Editing a nanobody against small ribosomal subunit protein uS15

The target is small ribosomal subunit protein uS15: MALSKEQKTETLKEFGLHETDTGSPEAQIALLTVRIRQLTEHLKYHKHDHHSRRGLLLLVGRRKGLLKYLAENNVDRYRSLIERLGLRR

The starting nanobody, numbered sequentially along its chain: QVQLVESGGGLVQPGGSLRLSCAASGIRSVILAAGWYRQAPGKQRELVARSPLEGDAKYADSVKGRFTISRDNDKSTVYLQMNSLKPEDTAVYYCNIDLLLLGRSKLRSSWGQGTQVTVSS

The two are predicted to dock like this:
Amino acid sequence: MALSKEQKTETLKEFGLHETDTGSPEAQIALLTVRIRQLTEHLKYHKHDHHSRRGLLLLVGRRKGLLKYLAENNVDRYRSLIERLGLRR
Amino acid sequence: QVQLVESGGGLVQPGGSLRLSCAASGIRSVILAAGWYRQAPGKQRELVARSPLEGDAKYADSVKGRFTISRDNDKSTVYLQMNSLKPEDTAVYYCNIDLLLLGRSKLRSSWGQGTQVTVSS
Repeated sequence: MALSKEQKTETLKEFGLHETDTGSPEAQIALLTVRIRQLTEHLKYHKHDHHSRRGLLLLVGRRKGLLKYLAENNVDRYRSLIERLGLRR
Repeated sequence: QVQLVESGGGLVQPGGSLRLSCAASGIRSVILAAGWYRQAPGKQRELVARSPLEGDAKYADSVKGRFTISRDNDKSTVYLQMNSLKPEDTAVYYCNIDLLLLGRSKLRSSWGQGTQVTVSS
């Protein structure tokens, strides 16, 4: 028996498989933060990798937009995320 | 599917030390924030130590200078070093870890099952 659309949606929400993971501002911001740290560390040892530097700038810009979205739509979730990740502002 | 395994508890004399460990097993993940909580019989669970992904850890006043939270992201493990233990530190200690599940880009907050720490002479 195949799962209905409603059952798939509820299962994804309950366990956070695809819909919640890909749509959650917190998960996206957390992933971006991890990637930014990795790229920042990489660039300490590969200063002339301009491709990775451009990628870093794009990731930072994307995270800033998501943080602004979260702060404007749910300040409590925003503050909780900032505290957990150790981000300021 | 993600399980937290706490270890390192036990019986110790006042002034002694213990190191608690909390390891995430199951799926590849990154520790974002972590904390240790404790609950003595008949009392509410209280925060002992908390570590964000970046920045300084925070501690309950009653344990400052004696306890240190740390982490090893390669092993997906969080530690609590407890020095100069006192009878009032007797409690069940629980870890709480916020994980980013890498294969699914999902945040999950998980609790360990608890480990007993008993400090008595």

However believable they seem, all structures and binding effects here are computed, not measured.

1. Problem: What does phenylalanine in place of Leu53 do in the binder's CDR2? Solution: The mutant ranks better and becomes the working design. Leucine lies against target Arg37 and Leu85, with a backbone hydrogen bond to Arg84. Phenylalanine keeps these, reaches Thr33 and Val34, and adds a hydrogen bond from its backbone to Arg37. The ring probably fills this largely nonpolar patch more fully.

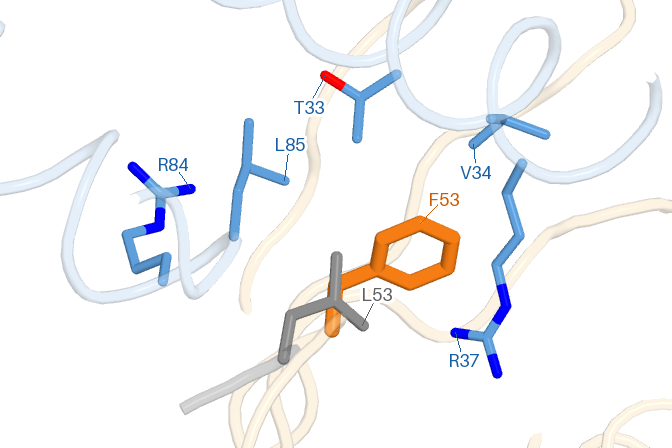
Phenylalanine (orange, new) in place of Leu53 (gray, old), with target Thr33, Val34, Arg37, Arg84 and Leu85 in blue. In every panel, a dashed line is a polar contact in that particular model; the text follows the consensus of the predictions, so the two can differ.

2. Problem: How does the binder fare with asparagine in place of Leu32 (CDR1), aspartate in place of Phe53 and phenylalanine in place of Ser105 (CDR3)? Solution: It ranks far worse, and the model finds no reliable pose. Leu32 and Phe53 both cover target Leu85 in the working design, while Ser105 only grazes the target. Making two hydrophobic contacts polar is a plausible cause, but the three edits cannot be separated.

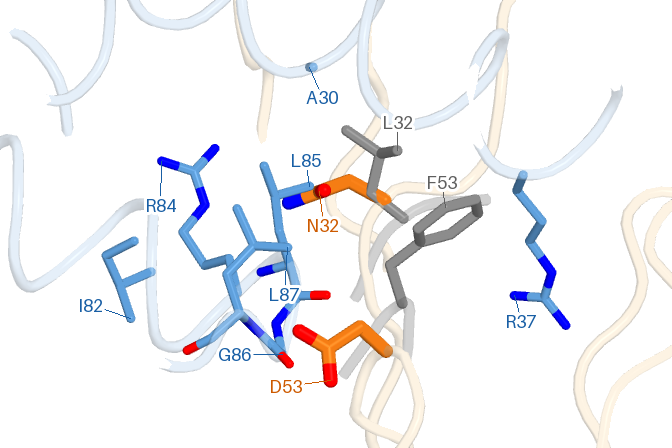
Asp53 and Asn32, overlaid on the earlier pose, with target residues including Arg37, Arg84 and Leu85.

3. Problem: What about tryptophan in place of Phe53? Solution: The mutant is predicted to bind more weakly, so phenylalanine stays. The binder docks differently, with tryptophan against target Pro25, Tyr69, Leu70, Asn73 and Arg77. The double ring may be too bulky for the patch between Val34 and Leu85.

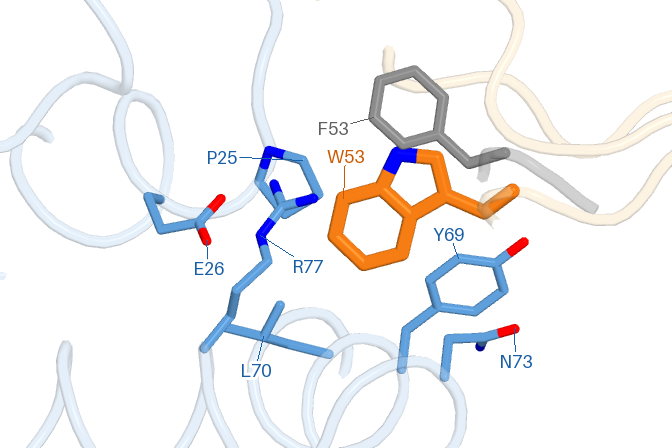
Tryptophan in place of Phe53, the old binder overlaid on the new pose, near target Pro25, Tyr69, Leu70, Asn73 and Arg77.

4. Problem: What follows from glutamine in place of Arg50 in CDR2? Solution: By the model, the mutant is far less likely to bind, and it has no dependable pose. Arg50 only brushes target Arg84, which does not explain so large a loss. Its positive charge may matter because target Glu83 is nearby.

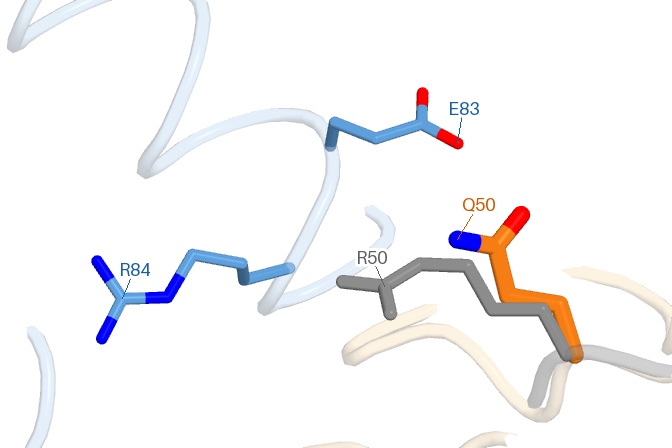
Glutamine in place of Arg50, overlaid on the earlier pose, with target Glu83 and Arg84.

5. Problem: How does CDR3 respond to arginine in place of Ser105 and leucine in place of Arg108? Solution: The modelled interface improves, and both edits enter the working design. Where serine makes only glancing contact, Arg105 forms a salt bridge with target Asp21 and a hydrogen bond to the backbone of Gly16. Neither residue at 108 touches the target steadily. The new charge pair may help, though neither edit is tested alone.

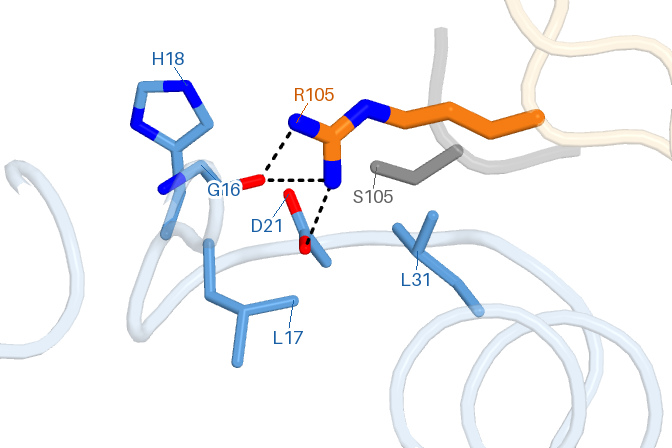
Arginine in place of Ser105, with target Gly16, Leu17, His18, Asp21 and Leu31.

6. Problem: What is the effect of lysine in place of Ser109 in CDR3? Solution: The mutant ranks worse and is set aside. Serine has no steady target contact, whereas lysine brings a positive charge near target Arg84. Repulsion probably outweighs the packing that binder Asp98 gains on that arginine.

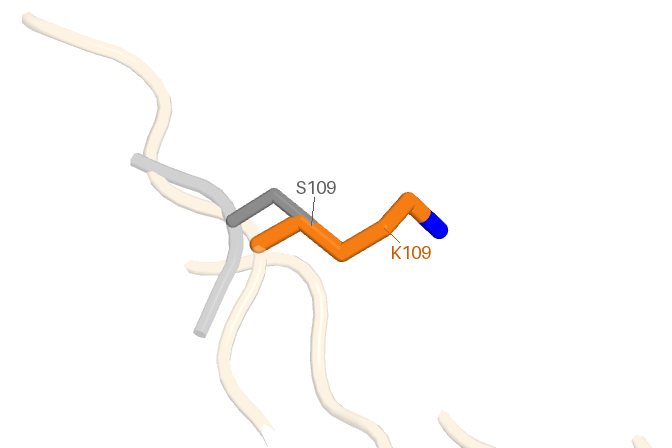
Lysine in place of Ser109, with no target residue close enough to be drawn.

7. Problem: What happens with glycine in place of Pro52 in CDR2? Solution: Predicted binding is much weaker. Proline rests on target Gly86, while glycine hardly meets it. Binder Arg50 loses a salt bridge with target Glu83, Glu54 loses its backbone hydrogen bond with Leu85, and Phe53 switches its own from Arg84 to Leu85. Proline's rigidity probably keeps the loop in register, and it stays.

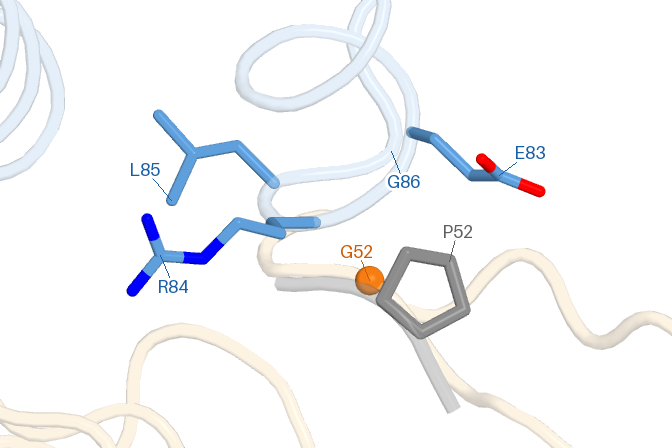
Glycine in place of Pro52, with target Glu83, Arg84, Leu85 and Gly86.

8. Problem: What does serine in place of Lys106 do in CDR3? Solution: The ranking is about level, so the working design is unchanged. Lysine skims target Ala27, whereas serine touches and hydrogen-bonds to Glu19. Binder Leu108 also reaches Glu19, and Ser109 pairs with the backbone of His18, but Arg105 loses its salt bridge with Asp21. The gains and the loss seem to cancel.

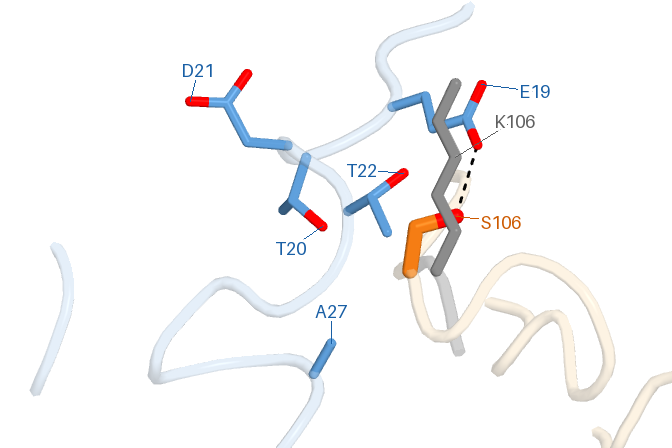
Serine in place of Lys106, the old binder overlaid on the new pose, with target Glu19, Thr20, Asp21, Thr22 and Ala27.

9. Problem: What comes of combining tyrosine in place of Phe53, glutamate in place of Asp98 (CDR3) and serine in place of Lys106? Solution: This mutant is predicted to bind more tightly, and all three edits are carried forward. Tyrosine keeps phenylalanine's contacts. The longer Glu98 retains the salt bridge with target Arg84 and also lies against it, and Ser106 again bonds to Glu19. Binder Arg104 gains a salt bridge with Glu19 and a backbone bond to Thr22, and Arg105 pairs with the backbone of Gly23, though salt bridges to target Asp21 and Arg37 disappear. Serine alone is neutral, so the gain presumably needs at least one other edit.

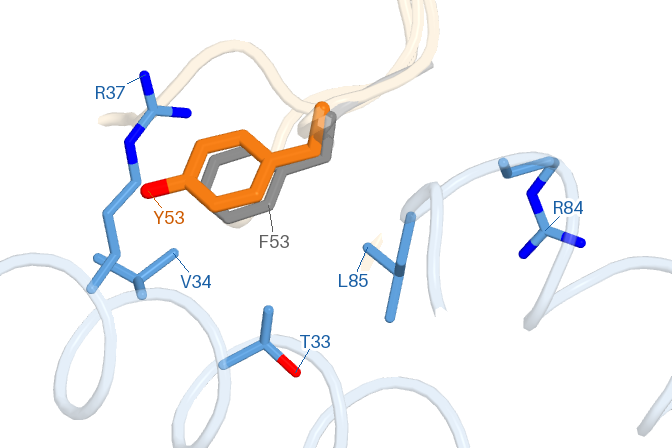
Tyrosine in place of Phe53, the old binder overlaid on the new pose, with target Thr33, Val34, Arg37, Arg84 and Leu85.

10. Problem: How do glutamate in place of Ala33 (CDR1) and lysine in place of Arg104 (CDR3) fare? Solution: Together they rank far worse, leaving no trustworthy pose. Ala33 sits against target Arg84, where glutamate may be too large despite its complementary charge. Lysine keeps the charge of Arg104 but may not reproduce its hold on target Glu19. Either edit could be responsible.

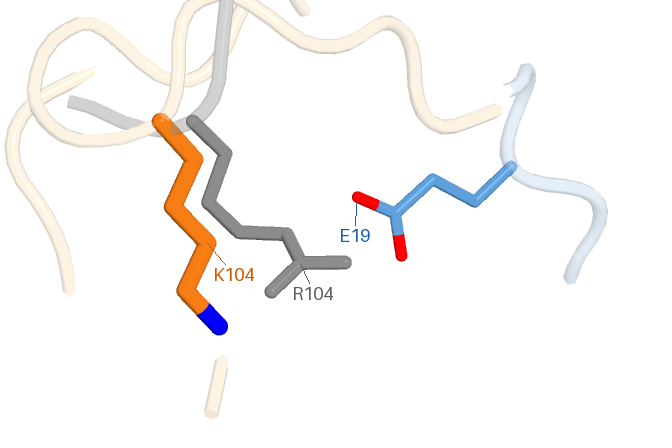
Lysine in place of Arg104, overlaid on the earlier pose, with target Glu19.

11. Problem: What results from alanine in place of Ser106, arginine in place of Leu108 and leucine in place of Ser109? Solution: The modelled interface deteriorates, and none is kept. Alanine lacks the hydroxyl that bonds to target Glu19 and touches Thr22 instead. Position 108 trades packing on Leu17 and Glu19 for a hydrogen bond to Thr20. Leu109 meets Leu12 and Leu17, its backbone bond moving from His18 to Glu19. Binder Arg104 loses both its links, suggesting that the loop slips out of register.

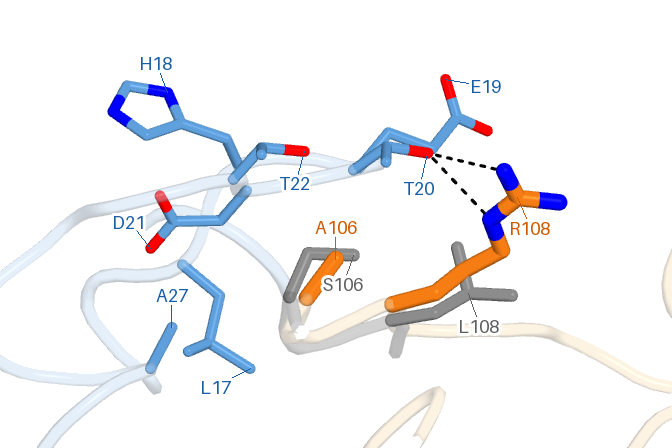
Ala106 and Arg108, with the target stretch from Leu17 to Thr22 and Ala27.

12. Problem: What does histidine in place of Tyr53 do? Solution: The model rates this mutant much less likely to bind. Histidine keeps the contact with target Leu85 and the backbone bond with Arg84, but loses Thr33, Val34 and Arg37. Its smaller, more polar ring apparently cannot cover the patch, so tyrosine stays.

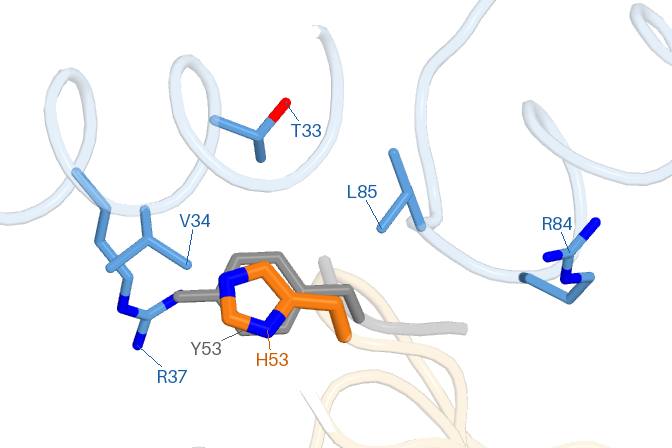
Histidine in place of Tyr53, with target Thr33, Val34, Arg37, Arg84 and Leu85.

13. Problem: What about glutamine in place of Ala33 with asparagine in place of Arg105? Solution: The pair ranks worse than the working design. Glutamine still lies on target Arg84, but binder Glu98 no longer packs there, perhaps through crowding. Asparagine removes a like charge near target Arg35, yet loses the backbone bond with Gly23 and makes only faint contacts. The share of each edit is unknown.

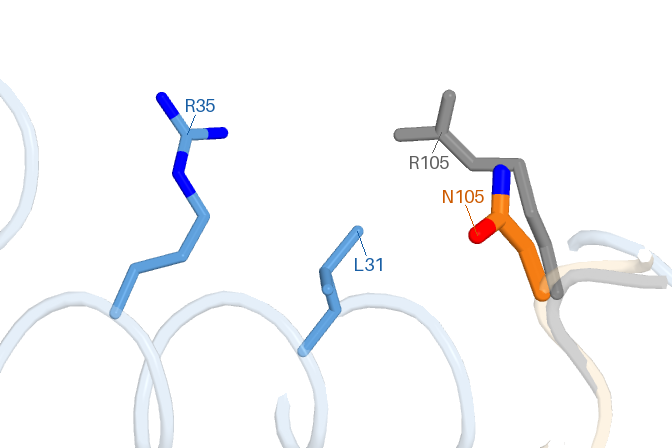
Asparagine in place of Arg105, with target Leu31 and Arg35.

14. Problem: How does the binder respond to glycine in place of Leu100 in CDR3? Solution: It is predicted to bind far more weakly, with no settled pose. Leucine covers Ala30, Leu31 and Val34 on a target helix. Glycine probably leaves that hydrophobic surface bare and loosens the loop as well.

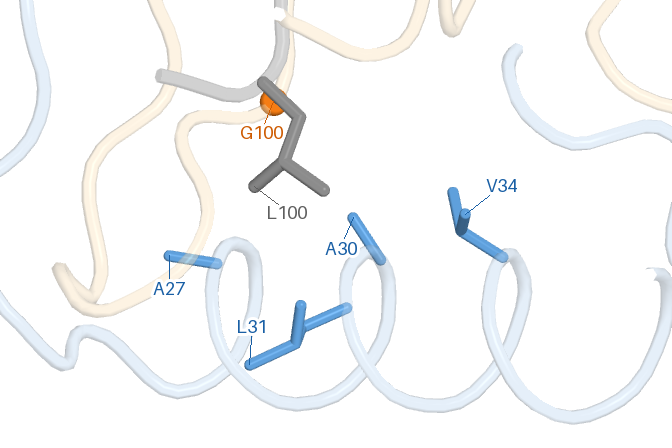
Glycine in place of Leu100, overlaid on the earlier pose, with target Ala27, Ala30, Leu31 and Val34.

15. Problem: What follows from glycine in place of Arg105 and arginine in place of Leu108? Solution: The mutant ranks far worse, and the model cannot place it with confidence. In the working design, Arg105 pairs with the backbone of target Gly23, and Leu108 lies on Leu17 and Glu19. Added flexibility, lost packing or both could be at fault.

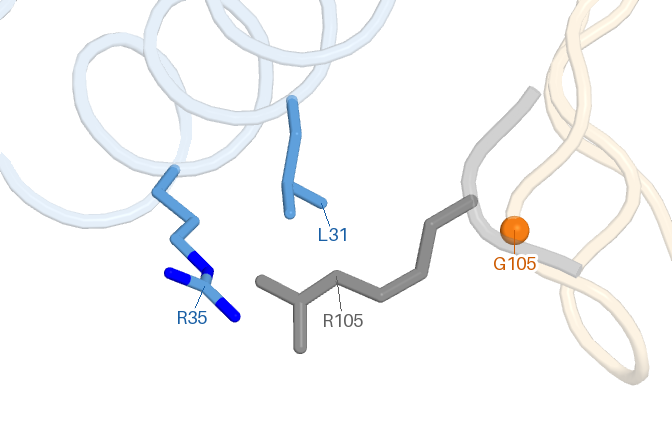
Glycine in place of Arg105, overlaid on the earlier pose, with target Leu31 and Arg35.

16. Problem: What is the effect of proline in place of Ser106? Solution: The modelled interface deteriorates sharply. The pose shifts, and proline meets target Ala27 instead of bonding to Glu19. Binder Arg104 and Arg105 lose their links to Glu19, Thr22 and Gly23. Proline has no hydroxyl and restricts the backbone, which probably disturbs this whole stretch.

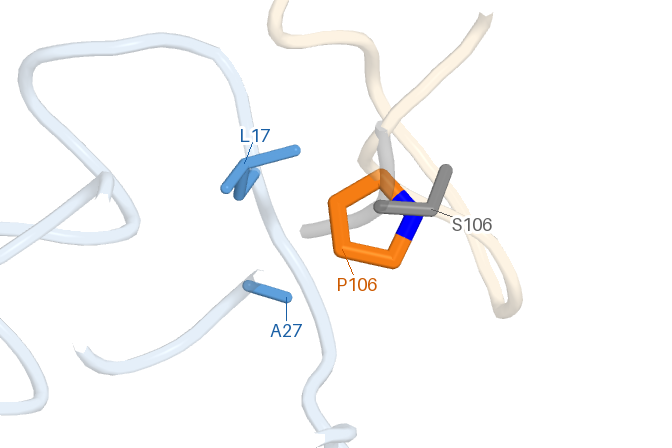
Proline in place of Ser106, the old binder overlaid on the new pose, with target Leu17 and Ala27.

17. Problem: What happens with threonine in place of Ser109? Solution: Predicted binding is essentially unchanged, and serine is retained. Both residues make the same backbone hydrogen bond with target His18, which an extra methyl group seems not to disturb.

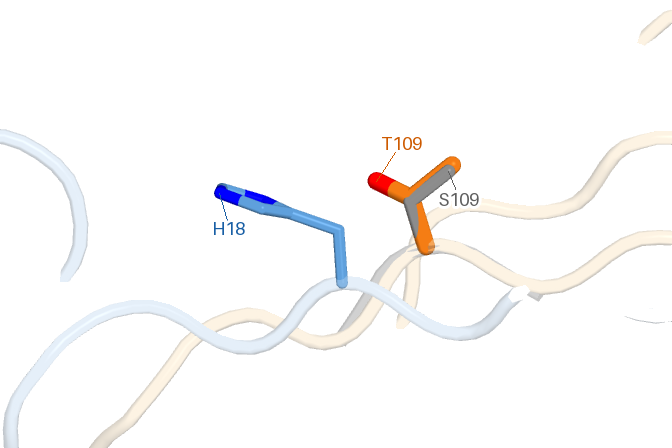
Threonine in place of Ser109, with target His18.

18. Problem: How do isoleucine in place of Leu107 and aspartate in place of Ser109 affect CDR3? Solution: By the model, binding becomes far less likely, and no credible pose emerges. Leu107 normally bonds to target Thr20 through its backbone and nestles against Thr20, Glu26 and Ala27, while Ser109 pairs with His18. Isoleucine's branching may fit poorly, or aspartate may be repelled by this acidic region. This mutant cannot distinguish the two.

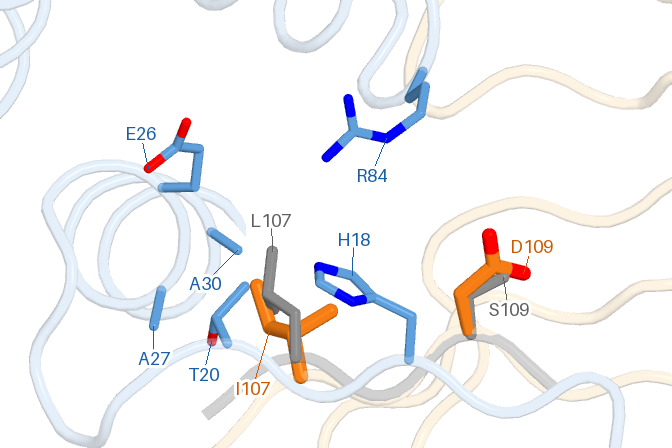
Ile107 and Asp109, overlaid on the earlier pose, with target residues including His18, Thr20, Glu26 and Ala27.

19. Problem: What does histidine in place of Arg104 do? Solution: The mutant ranks far worse and is not adopted. The salt bridge with target Glu19 and the backbone bond to Thr22 give way to a slight touch on Thr22. Binder Ser106 also loses Glu19, and Arg105 loses Gly23. Shorter and mostly uncharged, histidine probably cannot anchor the loop.

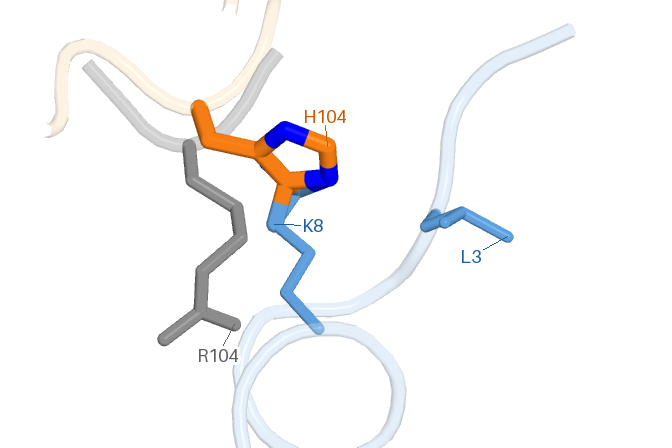
Histidine in place of Arg104, the old binder overlaid on the new pose, with target Leu3 and Lys8.

The best design overall is mutant 9, carrying Tyr53, Glu98, Arg105, Ser106 and Leu108. It ranks far better than the starting design, and its interface is predicted with confidence: QVQLVESGGGLVQPGGSLRLSCAASGIRSVILAAGWYRQAPGKQRELVARSPYEGDAKYADSVKGRFTISRDNDKSTVYLQMNSLKPEDTAVYYCNIELLLLGRRSLLSSWGQGTQVTVSS

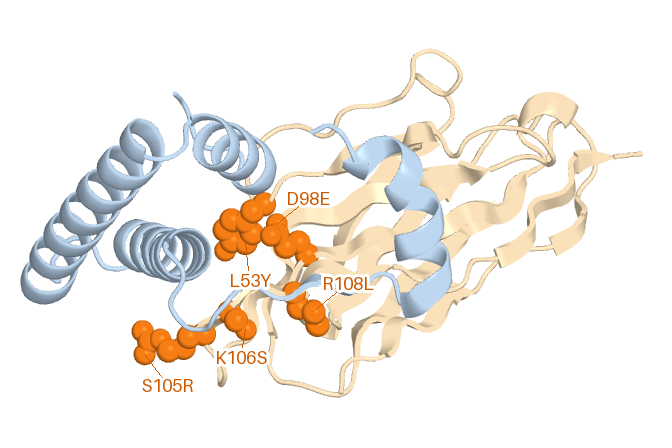
The final complex, with the target pale blue, the binder pale orange and the side chains that differ from the start as orange spheres.

Against this target, the predictions favor hydrophobic cover for the helical surface from Ala30 to Arg37 and the adjoining Leu85. Phenylalanine or tyrosine at binder position 53 and leucine at 100 supply it, with Leu32 alongside. They also favor keeping Pro52 to shape CDR2, Arg50 opposite target Glu83, and an acidic residue at 98 beside a small Ala33, both facing target Arg84.

Along the target stretch from Leu17 to Gly23, the favored CDR3 has Arg104 and Ser106 holding Glu19, leucines at 107 and 108 for packing, and backbone bonds from Arg105, Leu107 and a serine or threonine at 109. Support for Ala33, Leu32, Arg105 and the leucines at 107 and 108 is less certain, since they change only alongside other edits. The model argues against tryptophan or histidine at 53, glycine at 52 or 100, glutamine at 50, histidine at 104, proline at 106 and lysine at 109.